# Mutating a minibinder against a Weaselvirus MazG-like nucleotide pyrophosphohydrolase

The target is a MazG-like nucleotide pyrophosphohydrolase from an unclassified Weaselvirus, possibly just one domain of it.

Target sequence: MGIDIGQAHWAYGSFHRFRTRLAEAEGIDLNQMEGFQRPIGECARNSWTNDAGEDITILRPFLDHSDCDGELSWQECEQVVDRLAEILNEWAKASESEFDHDVYEGRVLVTEMRACINHKEALEFW

Starting binder: MSYEEEEREDLAQIKEFIQKVSKEDVKELGRLYKEAPKSFKAQKRFHRSLKKVMKKYGVYDVGISSLKNKFPEEYQEILRQLEEAANN

Predicted complex (target, then binder):
Amino acid sequence: MGIDIGQAHWAYGSFHRFRTRLAEAEGIDLNQMEGFQRPIGECARNSWTNDAGEDITILRPFLDHSDCDGELSWQECEQVVDRLAEILNEWAKASESEFDHDVYEGRVLVTEMRACINHKEALEFW
Amino acid sequence: MSYEEEEREDLAQIKEFIQKVSKEDVKELGRLYKEAPKSFKAQKRFHRSLKKVMKKYGVYDVGISSLKNKFPEEYQEILRQLEEAANN
């Protein structure tokens, strides 16, 4: 089992790993964020907004999202897509001699987001 | 398991799907396939339905992009069956 986002796919558990890796590129420990499951005994959850009320990452609509349903609006795709593509390019450089599944599927996702922006349609998670 | 082993398993599953998919499922997919060029929404409906049918036959971990790009011969055979069904 896994998740499909447009034509992109991650196997069971791999999507959480992908988003954890993506959050790390933004300096965020995804597993400490509000809305994410934590091991028993951990109390504090980090907010998606800083003290000024601003989102701590431009990627929030994608990172702070259900992993099995819902959608991103084309406007949310427009907010996210360029930073996502930039991070994937950095990963591609670091893993040039090895297949990187996250780079492959992430680039499919970028293509899907740009198509959604172009047609003003939502990107569906399912 | 290595990526190469995963791809061999995926290929075997896709080939089994092609052999076993029911005429009823192929007919419904054919209808959606015929509509897919008409709009972006119709294309999304086709992709989603194709994936759901493939899951029904045990192909869980092959996304639409991977199907098209990593298994192009199998994808073309699927399309051939859909074209046949859509025209009958």

All structures and outcomes here are predictions from a model, and real binding may differ.

## K44E

K44E weakens predicted binding relative to the starting design. The binder's K44, in helix 3, hydrogen bonds to the backbone of target A122, which glutamate only grazes. Glutamate cannot donate that bond, and its charge probably sits badly near the target's E121 and E124. The starting design stays.

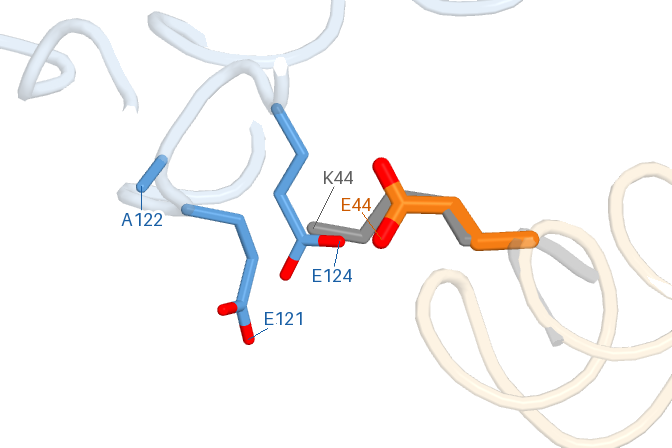
K44E near target E121, A122 and E124, with the old side chain in gray, the new one in orange and target residues in blue. The close-ups each come from a single predicted structure, whose polar contacts are dashed; the text goes by what most predictions agree on, which may be fewer bonds.

## S66R

With S66R, the design is more likely to bind, by the model. In helix 4, serine's hydrogen bond to target E105 gives way to an arginine lying against both Y104 and E105. The longer side chain covers more surface, and its positive charge plausibly suits the glutamate, although no salt bridge is predicted. This becomes the best design so far.

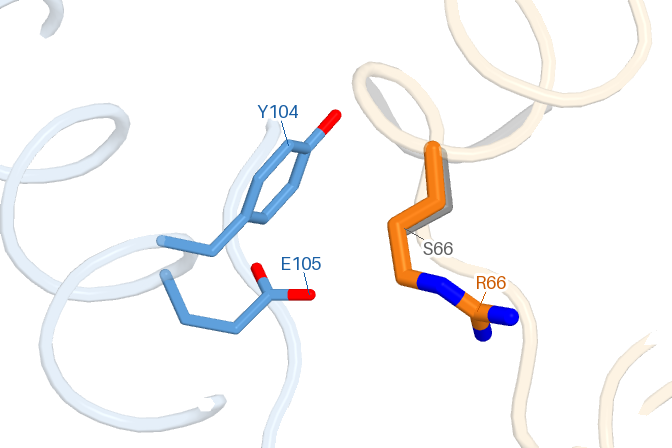
S66R with target Y104 and E105.

## R66E

R66E is expected to hurt. Arginine's packing against target Y104 and E105 is replaced by a negative charge close to E105, so repulsion is a likely cause. A new salt bridge between binder K55 and target D4 does not make up the difference, and R66 stays.

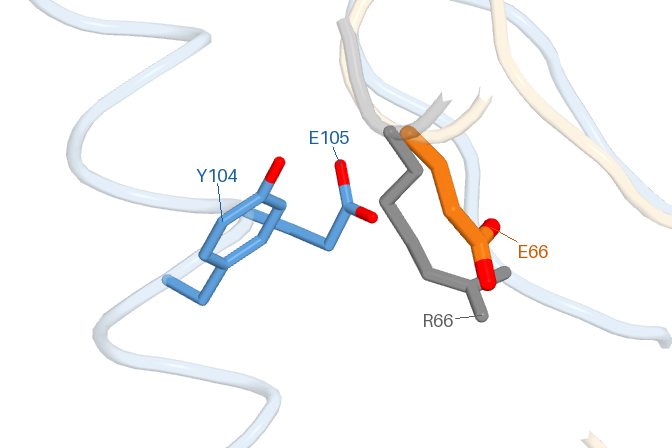
R66E beside target Y104 and E105.

## K44R

Predicted binding is stronger with K44R. In the best design so far, K44 has a salt bridge to target E121 as well as its hydrogen bond to the A122 backbone. Arginine keeps both, so the contacts alone don't explain the gain. Its broad guanidinium group may make the same bonds with better geometry. The best design so far now carries S66R+K44R.

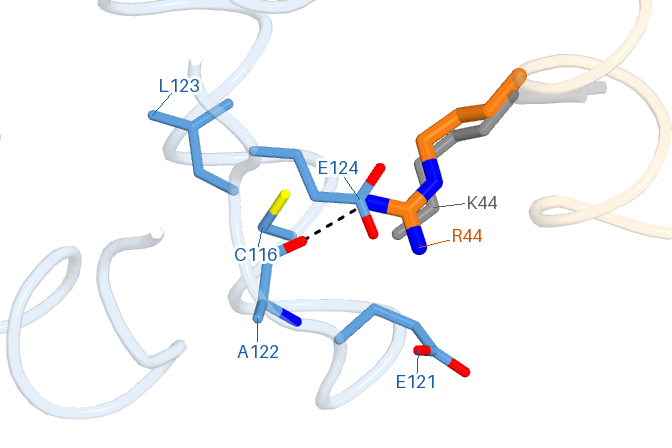
K44R among target C116, E121, A122, L123 and E124.

## R48E

The model makes R48E less likely to bind. The binder's R48, a turn further along helix 3, forms a salt bridge with target E124 and rests against W126. Glutamate still touches the tryptophan but puts like charges together at E124, and binder R44 loses its bridge to E121 too. Charge pairing seems to matter along this stretch, and R48 is kept.

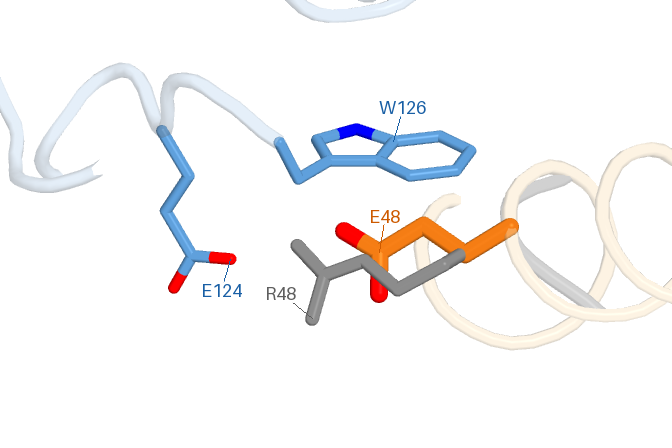
R48E with target E124 and W126.

## K52R

K52R leaves predicted binding about the same. Lysine at this helix 3 position leans on target W126, while arginine hardly reaches it. That suggests the contact contributes little, at least when the positive charge is preserved. The mutation is not carried forward.

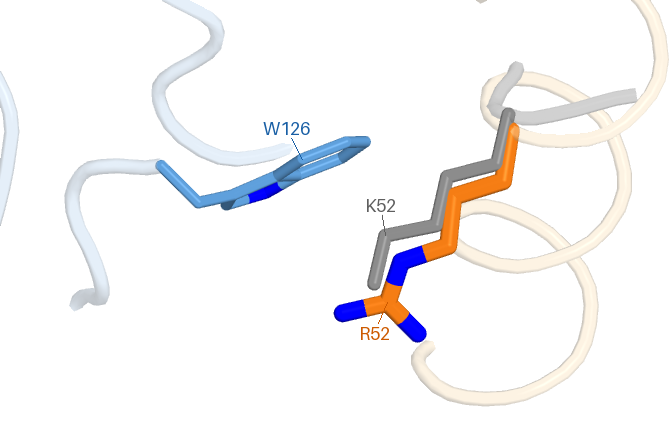
K52R next to target W126.

## R66P

Predicted binding is much weaker with R66P. Proline still touches target Y104 but gives up E105. The neighboring binder residue S65 loses its hydrogen bonds to Y104, and binder K51 no longer packs against target D4. Proline has no backbone NH and restricts the chain's geometry, so it may distort this part of helix 4 as well as removing a useful side chain. R66 remains.

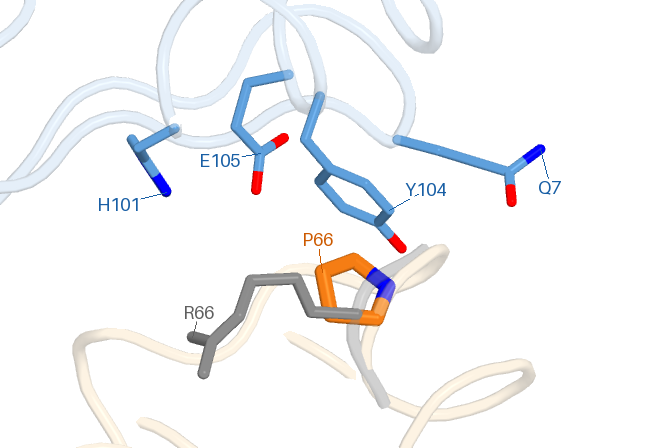
R66P with target Q7, H101, Y104 and E105.

## K68E

K68E makes binding less likely in the model. The binder's K68, in helix 4, hydrogen bonds to target Q7, a residue that glutamate only brushes. Losing that bond, or adding negative charge against an acidic target, could account for the decline. The bridge from binder K55 to target D4 appears again without rescuing the variant, so K68 stays.

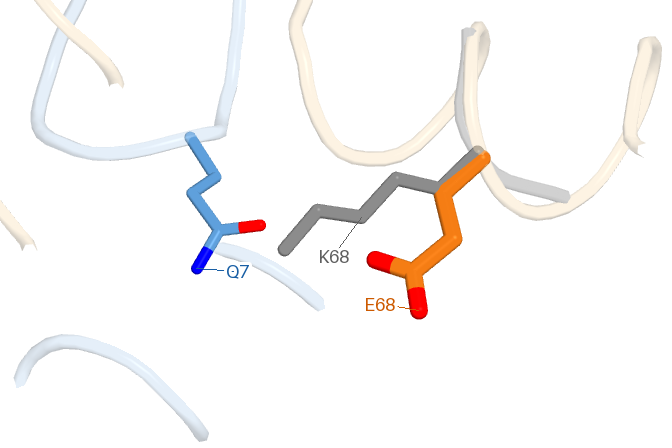
K68E beside target Q7.

## K51W

Predicted binding drops with K51W. From helix 3, lysine makes a salt bridge to target D4, hydrogen bonds to H9, and lies against D4 and W126. Tryptophan keeps the packing and hydrogen bonds to D4, but has no charge to pair and loses the bond to H9.

Elsewhere, binder D61 loses its own hydrogen bond to H9, and binder S65 its backbone hydrogen bond to Y104. Binder R44 gains packing and a salt bridge with target E124, yet the variant is still set aside. A bulky, neutral ring seems a poor substitute in this polar network.

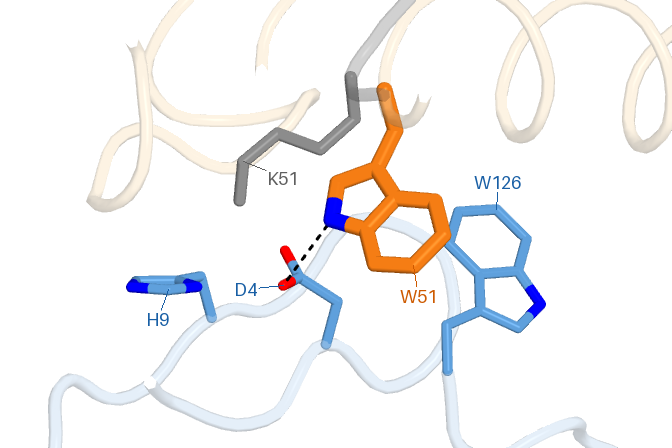
K51W among target D4, H9 and W126.

## N69V

N69V makes no real difference to predicted binding. In the best design so far, this helix 4 asparagine hydrogen bonds to target Y104. Valine cannot make that bond and has little contact with the ring, so the bond appears dispensable. N69 is left in place.

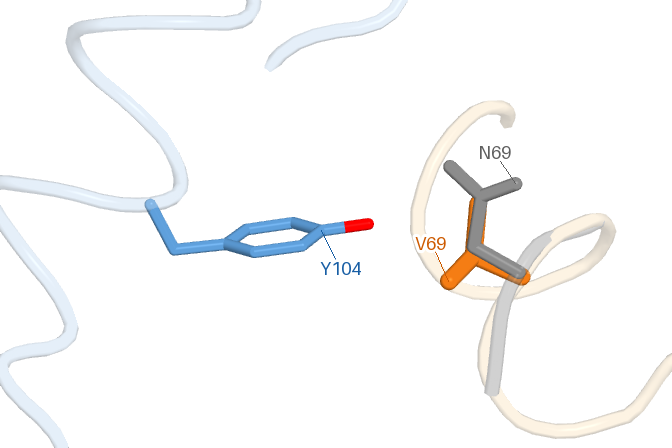
N69V near target Y104.

## H47I

By the model, H47I is about as likely to bind as the best design so far. Histidine and isoleucine both sit against target Q7 from helix 3, which suggests the contact doesn't need histidine's polar ring. Binder I64 gains a backbone-to-backbone hydrogen bond with Q7, with no clear benefit. The mutation is not adopted.

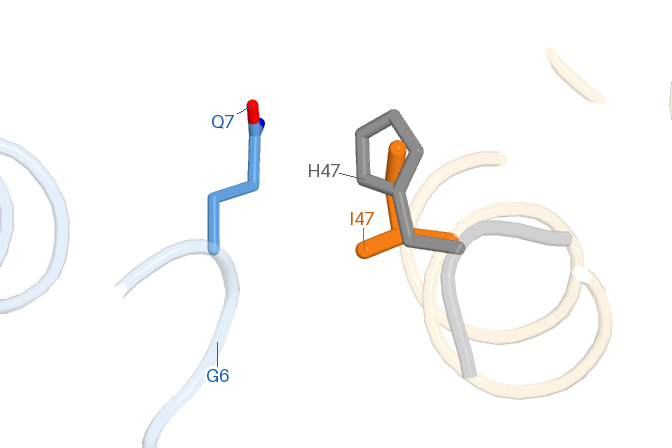
H47I with target G6 and Q7.

## K51Y

K51Y is expected to hurt badly. Tyrosine hydrogen bonds to target D4 and H9 and packs against D4 and W126, so it keeps all of lysine's partners. What disappears is the salt bridge to D4, along with the backbone hydrogen bond from binder S65 to target Y104.

Both aromatic variants share those losses, which suggests that hydrogen bonding cannot replace a flexible, positive side chain here. The contacts don't clearly explain why tyrosine fares so much worse. K51 is retained.

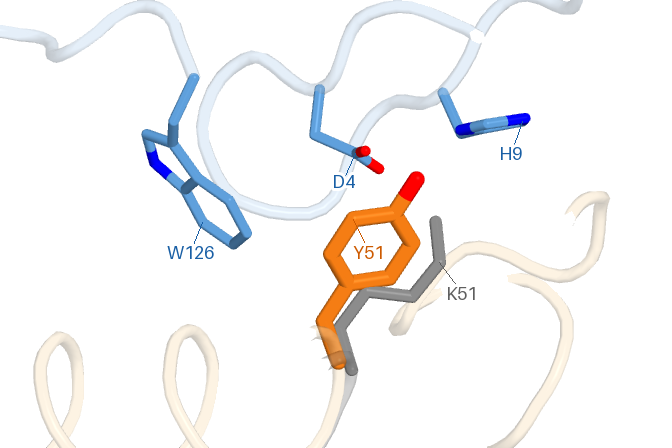
K51Y among target D4, H9 and W126.

## K41Y

The K41Y variant has weaker predicted binding. The binder's K41, in helix 3, lies against target E121 and forms a salt bridge with it, whereas tyrosine finds no consistent contact with the target. Losing that charge pair is the simplest explanation. Binder K55 again bridges to target D4 without offsetting the loss, and K41 stays.

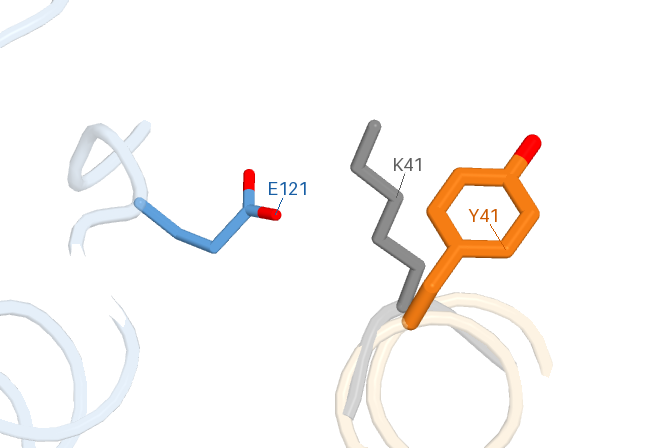
K41Y near target E121.

## F40K

With F40K, the design is far less likely to bind, by the model. The binder's F40, in helix 3, nestles against target A115, C116, H119 and E121. With lysine there, the model cannot place the binder reliably, so no new contacts can be read off. The ring probably anchors the binder on a partly nonpolar patch that a charged chain fits poorly, even with E121 nearby. F40 is kept.

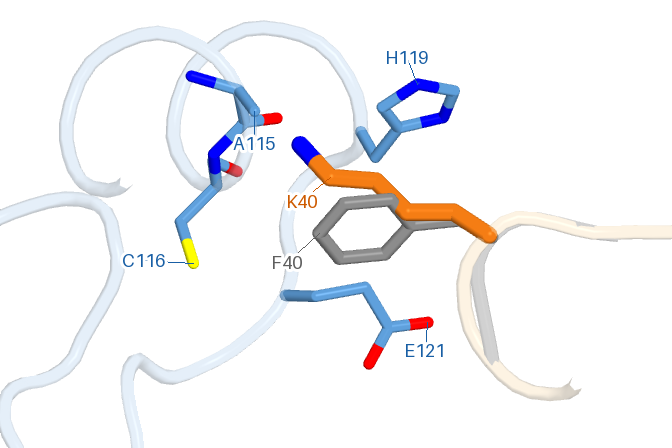
F40K laid onto the earlier design's pose, with target A115, C116, H119 and E121.

## H47Y

Predicted binding is essentially unchanged by H47Y. Tyrosine rests against target Q7 just as histidine and isoleucine do. This position seems to tolerate quite different side chains as long as they supply some surface. H47 remains.

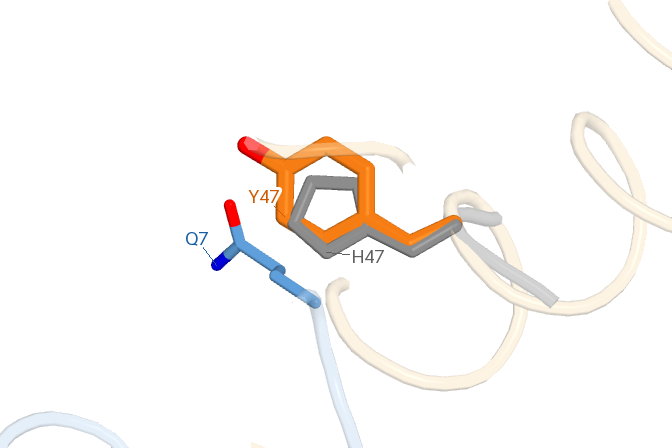
H47Y beside target Q7.

## Y3L

Y3L is expected neither to help nor to hurt. The binder's Y3, in helix 1, touches target F99, and leucine preserves the contact. A nonpolar side chain appears sufficient, with no evident need for the ring or its hydroxyl. The best design so far is unchanged.

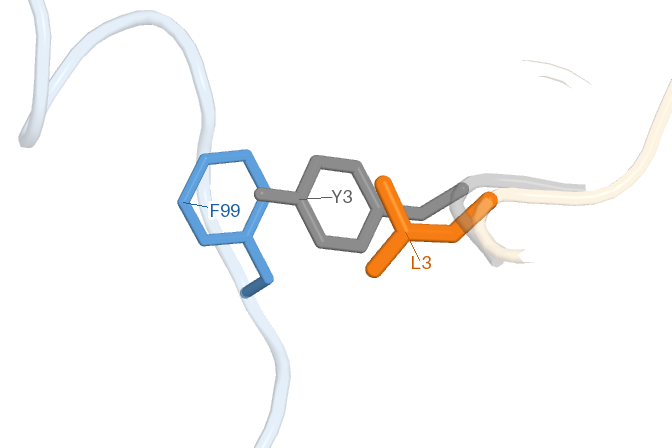
Y3L next to target F99.

## The final design

The best design overall is S66R+K44R. Its predicted binding is much stronger than that of the starting design, and the model is confident in its interface.

Final binder: MSYEEEEREDLAQIKEFIQKVSKEDVKELGRLYKEAPKSFKAQRRFHRSLKKVMKKYGVYDVGISRLKNKFPEEYQEILRQLEEAANN

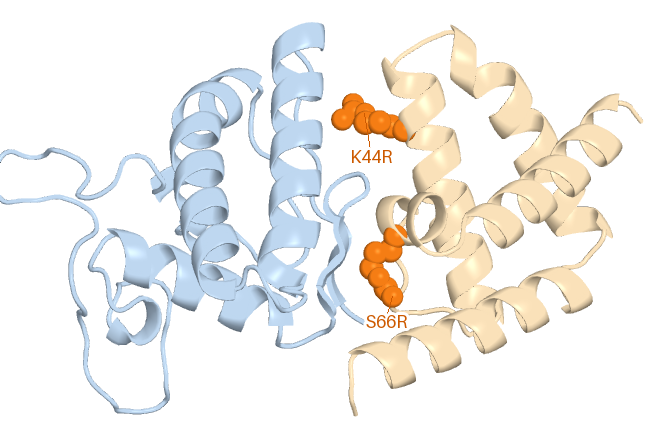
The final complex, with the target in pale blue, the binder in pale orange and the side chains that differ from the start as orange spheres.

## What the target wants from a binder

The predictions favor an aromatic anchor alongside positive charges that meet the target's acidic residues. On binder helix 3, that means F40 against target A115, C116 and H119, with K41 and R44 paired with E121, R48 with E124, and K51 with D4. Arginine does better than lysine at position 44, where it also hydrogen bonds to the target's A122 backbone.

On helix 4, the model prefers arginine at 66, against target Y104 and E105, and lysine over glutamate at 68, next to Q7. Binder S65 hydrogen bonds to Q7 and Y104 and may be important, but no variant tests it directly. Binder positions 3, 47, 52 and 69 tolerate the substitutions tried, without gaining from them.

The predictions argue against glutamate at binder positions 44, 48, 66 or 68, and against trading K41 or K51 for an aromatic ring. The largest predicted losses come from lysine at 40, tyrosine at 51 and proline at 66.